Client: My target is a putative methyltransferase from Acetobacteraceae.

Target sequence: MTADNAALVAWTARVAQATRKLLPKGGDLAWLLRQSMHTHFQRLAVLPVFGLSRGPVRVLDVGAGTGALCLDLAWMCGPEARITAVDNDAHGLSLLRDLAAALHLAVDARLADAYALPVESASQDLTLSRFLFQHLERPEAALAEMVRATAPGGRVAVMEVDDGAWFSYPDEPPALERLNGAVRQLQASVGAGRQVGRRLYRMFRAAGLADVQVLAVPRVRLGLTYGRDSELETHQKEFYLNQRDRLIGAGLMTAAEFDEAMRALDASFAADDFGFACEFVAIGRVP

Starting minibinder: SEEKVKENFKLVLEYLKENSKDLGYTKKELENYAEVIVFQYEMLTSGDSSGKFKNLEEVKEFLKKQVIYFESNYPQFGVFSEFIDFMKKIVSK

Co-folded model of the target and the binder:
Amino acid sequence: MTADNAALVAWTARVAQATRKLLPKGGDLAWLLRQSMHTHFQRLAVLPVFGLSRGPVRVLDVGAGTGALCLDLAWMCGPEARITAVDNDAHGLSLLRDLAAALHLAVDARLADAYALPVESASQDLTLSRFLFQHLERPEAALAEMVRATAPGGRVAVMEVDDGAWFSYPDEPPALERLNGAVRQLQASVGAGRQVGRRLYRMFRAAGLADVQVLAVPRVRLGLTYGRDSELETHQKEFYLNQRDRLIGAGLMTAAEFDEAMRALDASFAADDFGFACEFVAIGRVP
Amino acid sequence: SEEKVKENFKLVLEYLKENSKDLGYTKKELENYAEVIVFQYEMLTSGDSSGKFKNLEEVKEFLKKQVIYFESNYPQFGVFSEFIDFMKKIVSK
Repeated sequence: MTADNAALVAWTARVAQATRKLLPKGGDLAWLLRQSMHTHFQRLAVLPVFGLSRGPVRVLDVGAGTGALCLDLAWMCGPEARITAVDNDAHGLSLLRDLAAALHLAVDARLADAYALPVESASQDLTLSRFLFQHLERPEAALAEMVRATAPGGRVAVMEVDDGAWFSYPDEPPALERLNGAVRQLQASVGAGRQVGRRLYRMFRAAGLADVQVLAVPRVRLGLTYGRDSELETHQKEFYLNQRDRLIGAGLMTAAEFDEAMRALDASFAADDFGFACEFVAIGRVP
Repeated sequence: SEEKVKENFKLVLEYLKENSKDLGYTKKELENYAEVIVFQYEMLTSGDSSGKFKNLEEVKEFLKKQVIYFESNYPQFGVFSEFIDFMKKIVSK
């Protein structure tokens, strides 16, 4: 186990180094790459629940983005594994391919829609998705495709947020609460939204998956662990800034309300507070 | 910047080497831990403080915070226990 921990730590550093070299100046892809760096320990902590071994395992990552999850899986499962990544954003997949090359990993990246996966039925041992379903208008249809792609005895996993399992103390300033509420409304108007995690169990059951489990993966934040103007602070600000025009265009906030919320967010970074968030991981077996 | 990262890595690695004597860690293990510690520092402490460790005492204080963060978040998953134990041993010296 000692060597395994050192290998995990080394892998984190390698991914961070490769990511820094390929990081775009801004926009959604830059945000995704920063998210992958900030959440790497959390991903590594959760990966063992999938029960994967090194060897010729077939893994499909749906909504792979820039490859945060599938690159970890390719590294963990070894060179005999067949890792396929699917996303509908060609620019994200281009960065995924560049990262895989920099990390000396083989990943088959395919441009496709989650509603029509470009793989044969029953061809995968594990099909998974992380942080995709919140954006889908028809998450049940995407789940049905994931089930179709997965061999009998294979597993399907979906990992999602639920903002109902997100809180802090002291409570968020009212202006920031309004911004978070507006974001939830915006995402729910165009997709399943930021409360989709609570739906996963019933979706898996309705899709015919057996042995359904849902794991709660909590995170806490303690005190003032951030410096001002840190990368994490910047990452949190960019989450909202990348949505500003959509929030205002949908009539969910005025520019003045958004600017007030951003000032409240900035002030909150100086607080010595407690924060809690939870990610839900649903896992089921194809009978 | 690259220069800050190299300076931070050098100082962190110096701290780890000095405080891990006779504990049996390889050079590669210490370098890997130092890279991760520098990465964490960059993510959490940049800004007008220059984003650089000023001295070995700042490295120690940062590691104390990292122990608390990791212990609060990861023990239920049975991972990172050896990295946490390493950091605890290093800062207790």

How does the binder sit?

Consultant: Its second helix lies against target helices, with V36, F39 and M43 meeting a surface that includes target V9, A13, M37 and F41. Binder E42 forms a salt bridge with target R20. Aromatic residues from the third helix and following loop gather around target F41 and A45. These structures and all the outcomes are computed predictions, so real binding may differ.

Client: Binder F77, in the third helix, rests against target A45 and V217. Might the F77→M variant be expected to bind more poorly?

Consultant: Yes, poorer binding is expected. The variant cannot be placed reliably, so its contacts are unknown. A flexible methionine may cover this patch less well than a ring.

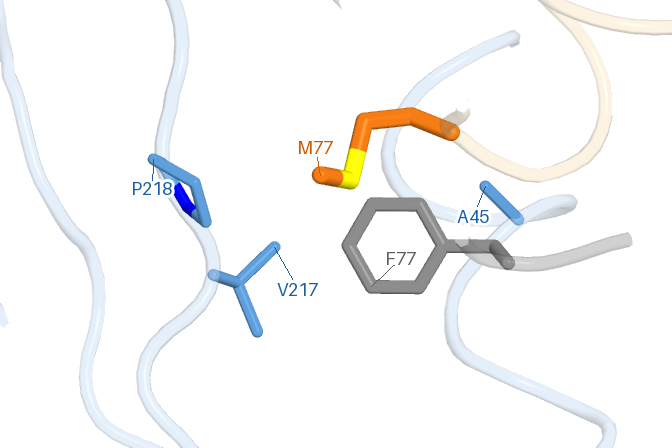
F77→M overlaid on the earlier pose, with the old side chain gray, the new one orange, and target A45, V217 and P218 blue. Only one of the repeated predictions is pictured each time, with dashes for its possible hydrogen bonds; the discussion ignores those that don't recur across predictions.

Client: Binder M43, in the second helix, touches target H38 and E231 and shares a backbone hydrogen bond with L232. Does M43→R improve complementarity?

Consultant: No, predicted binding worsens greatly, and no dependable pose emerges. Despite the nearby glutamate, this site may prefer nonpolar packing to a charge.

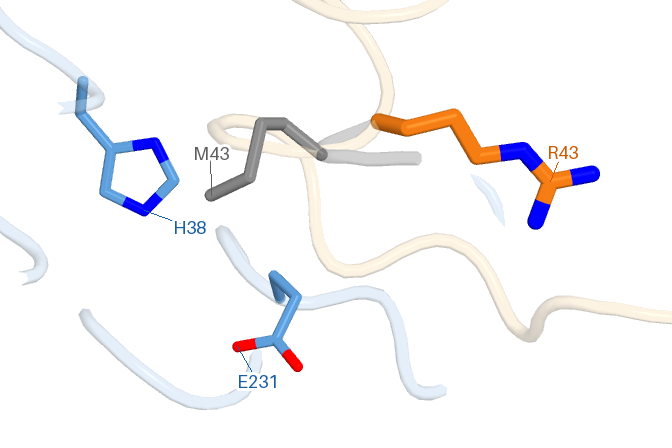
M43→R overlaid on the earlier pose, beside target H38 and E231.

Client: Binder Q40, on the same helix, contacts target F41. Judge the Q40→L variant: does binding drop?

Consultant: No, it climbs in the prediction, making this the incumbent, the best design so far. Leucine also meets F41 and probably suits that ring better than a polar amide does. Elsewhere, binder E35 gains a salt bridge with target R20, while binder F80 and F83 lose some contacts.

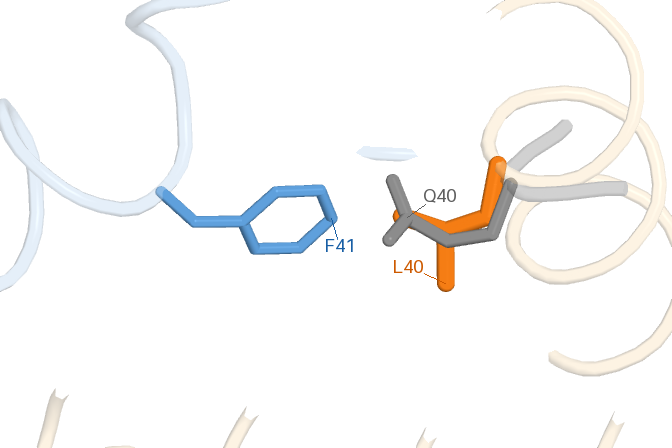
Q40→L beside target F41.

Client: Binder S46, in a loop, grazes target R228. Is the S46→E variant predicted to be the better binder?

Consultant: No, it is predicted worse. Glutamate only brushes target G227, forming no salt bridge with R228, and binder M43 loses its backbone bond to target L232. A longer, charged residue may disturb the loop.

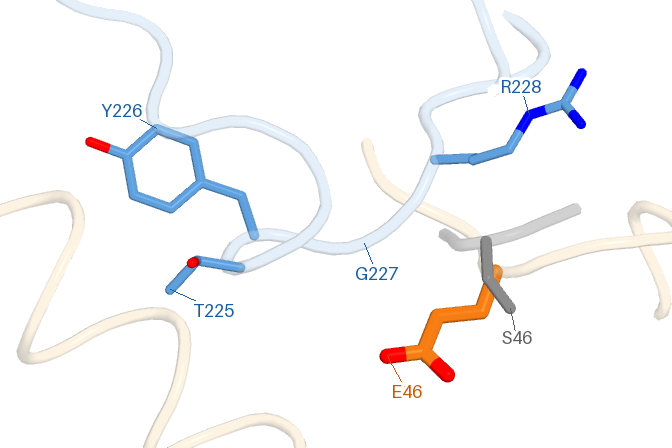
S46→E near target T225, Y226, G227 and R228.

Client: Binder L44, in the second helix, now skims target T225, Y226 and L232, while binder F77 rests on target A45. Rate L44→A with F77→Y as positive, negative or null for affinity.

Consultant: Positive, most likely, by the prediction, and both join the incumbent. Alanine lightly touches target G227 and S230, tyrosine keeps the A45 contact, and binder F80 regains target L44. Trimming a poorly engaged side chain while keeping a ring at 77 may help, but neither substitution can be credited alone.

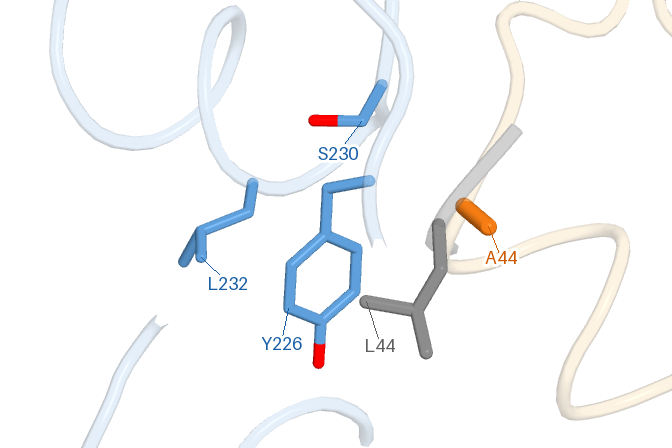
L44→A near target Y226, S230 and L232.

Client: Binder S46 now just reaches target S230. Might the S46→K variant be expected to bind more poorly?

Consultant: Yes, much poorer binding is expected. Lysine finds no stable partner, the binder shifts, and its M43 loses a backbone bond to target E231. Since both charges fare worse, serine's small size may be what suits this loop.

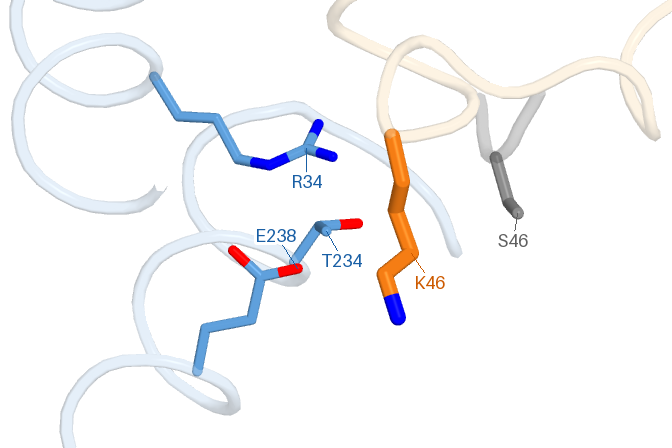
S46→K with the old binder overlaid on the new pose, near target R34, T234 and E238.

Client: Binder N32, in the second helix, lies against target A10. Does N32→H improve complementarity?

Consultant: No, modelled binding worsens sharply. Histidine still meets A10, while binder F39 loses target H40. The bulkier ring might nudge the helix, but the contacts hardly explain so large a decline.

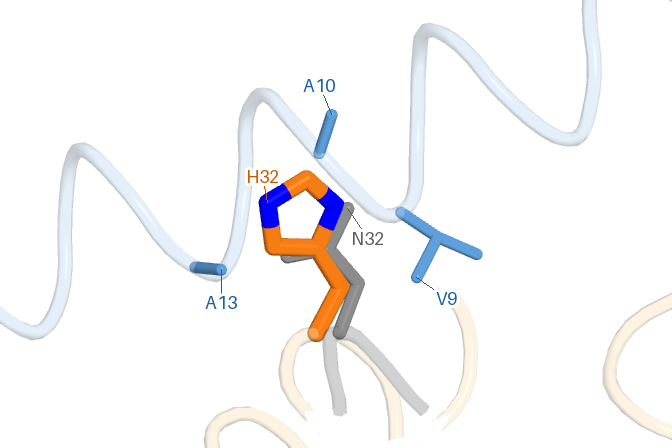
N32→H beside target V9, A10 and A13.

Client: Binder M43 touches target M37 and H38 and shares a backbone bond with E231. In the fourth helix, binder F83's backbone hydrogen-bonds to target N5. Judge M43→A with F83→M: does binding drop?

Consultant: Yes, it is predicted to drop. Alanine loses M37 and only skims H38 and the region around E231. Binder M83 keeps the N5 bond and reaches target F41. Lost packing at 43 is a plausible cause, though the pair cannot be separated.

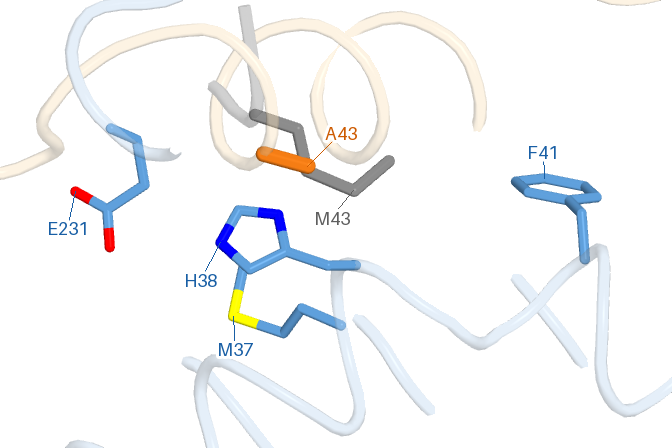
M43→A near target M37, H38, F41 and E231.

Client: In the binder's third helix, I68 contacts target L224 and T225, and Q76 grazes target P218. Is the variant with I68→F and Q76→S predicted to be better?

Consultant: No, predicted worse. Phenylalanine meets target T225 and Y226, and serine hydrogen-bonds to the P218 backbone. Meanwhile, binder Y77 leaves target A45 and takes over target F41 and Q42 from binder Y74. That rearrangement may outweigh the new bond, and either substitution could be responsible.

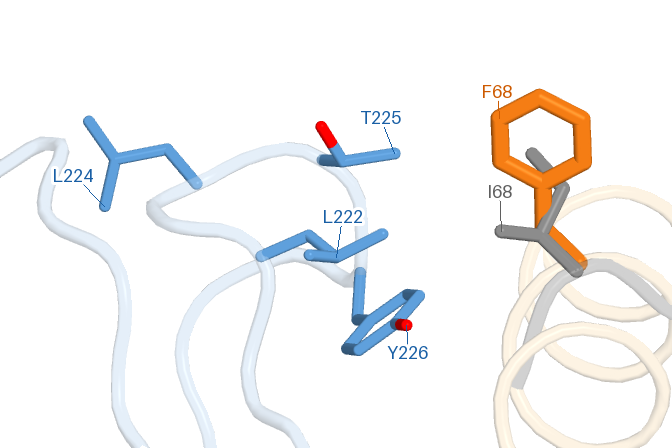
I68→F near target L222, L224, T225 and Y226.

Client: Binder V36, in the second helix, nestles among target V9, T12 and A13. How do you rate V36→I for affinity?

Consultant: Strongly negative, as modelled. Isoleucine keeps V9 and T12 but loses A13, and binder N32 parts from target A10. The helices probably fit too closely for an extra carbon.

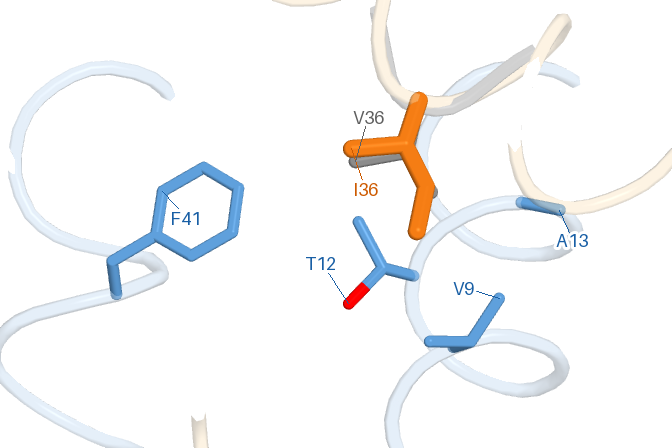
V36→I among target V9, T12, A13 and F41.

Client: Binder E82, in the fourth helix, touches target N5. Might E82→N be expected to weaken binding?

Consultant: Yes, far poorer binding is expected. Asparagine keeps that contact and adds a backbone hydrogen bond to N5, while binder M43 loses its bond to target E231. Losing the negative charge may matter, but the local contacts offer no clear explanation.

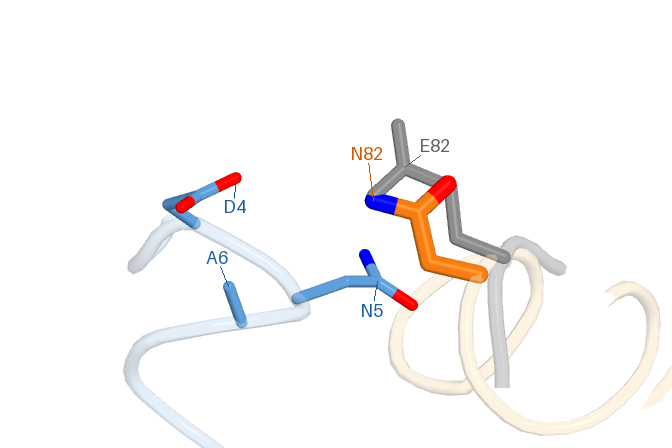
E82→N beside target D4, N5 and A6.

Client: Binder P75, in the third helix, has no lasting contact with the target. Does P75→G improve the fit?

Consultant: Yes, predicted binding improves, and this variant becomes the incumbent. Glycine has no stable target contact either, so the effect seems indirect. Removing proline may relieve helical strain between binder Y74 and Y77.

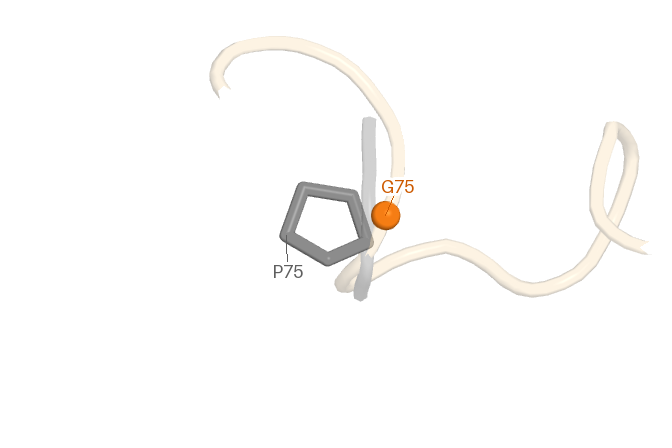
P75→G, with no target residue close enough to draw.

Client: Neighbouring binder Y74 lies against target F41 and Q42 and hydrogen-bonds to the Q42 backbone. Judge Y74→F: does binding drop?

Consultant: No, computed binding holds about steady, and the incumbent keeps tyrosine. Phenylalanine loses the hydrogen bond but retains the packing and adds target A45, suggesting that the ring matters more than its hydroxyl.

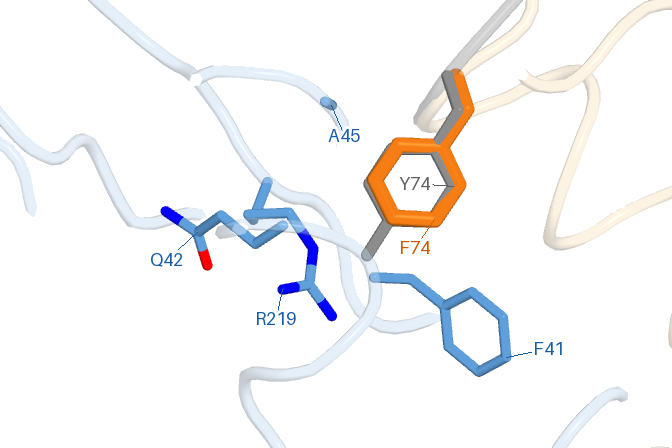
Y74→F near target F41, Q42, A45 and R219.

Client: Binder F39, in the second helix, spans target T12, A16, M37, H40 and F41, while binder loop residue S50 has no steady partner. Is F39→N with S50→D predicted to bind better?

Consultant: No, predicted far worse. Asparagine trades that packing for a hydrogen bond to target R20, which loses its salt bridge with binder E35. Binder D50 stays unengaged. Losing the ring is the likelier cause, although it is not tested alone.

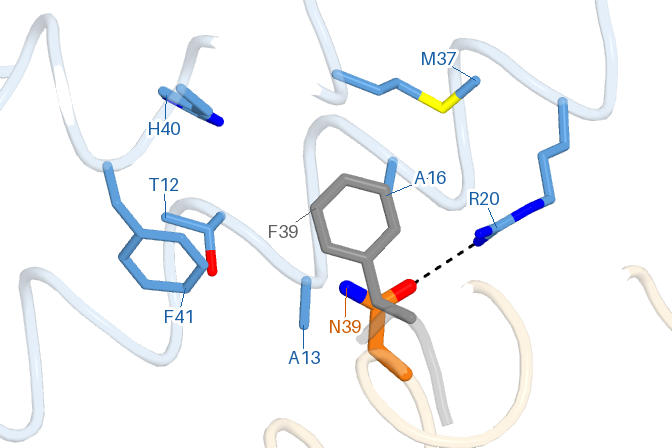
F39→N near target T12, A16, R20, M37, H40 and F41.

Client: Binder I68 now only brushes target L222. Is I68→Y positive, negative or null for affinity?

Consultant: Null is the expectation, so isoleucine stays. Tyrosine merely grazes target T225, probably burying too little surface to matter.

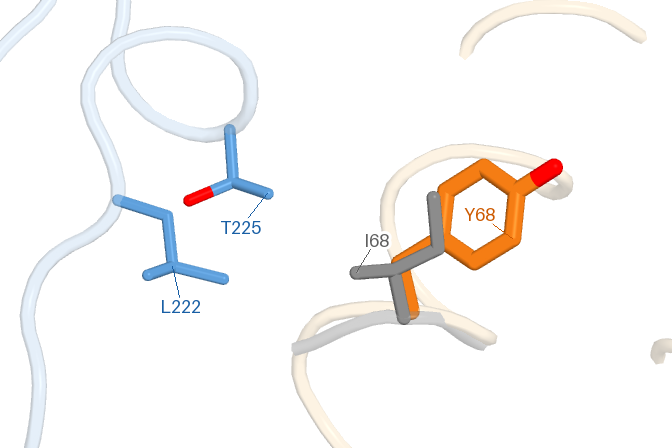
I68→Y near target L222 and T225.

Client: Which design ranks best overall?

Consultant: The one carrying Q40→L, L44→A, P75→G and F77→Y. It is predicted to bind far better than the start, with a confidently modelled interface.

Its sequence: SEEKVKENFKLVLEYLKENSKDLGYTKKELENYAEVIVFLYEMATSGDSSGKFKNLEEVKEFLKKQVIYFESNYGQYGVFSEFIDFMKKIVSK

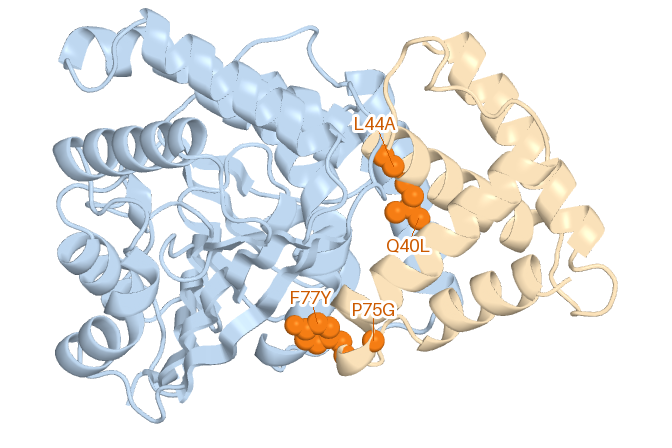
The final complex, with the target pale blue, the binder pale orange, and side chains that differ from the start as orange spheres.

Client: What does this target want from a binder?

Consultant: The predictions favor hydrophobic cover around target F41, supplied by binder F39, L40, F70, Y74 and F80. On the binder's second helix, they favor compact residues at 32 and 36, leucine over glutamine at 40, and probably a ring at 39 and methionine at 43. On the third, either phenylalanine or tyrosine serves at 74, an aromatic suits 77, and glycine beats proline at 75. Alanine at binder 44 is supported only alongside Y77.

At the polar rim, the best model pairs binder E35 and E42 with target R20 and keeps binder E82 beside target N5. The predictions argue against enlarging binder 32 or 36, placing long charged side chains at 43 or 46, and swapping glutamate for asparagine at 82. They also suggest caution about giving up broad nonpolar packing for a hydrogen bond.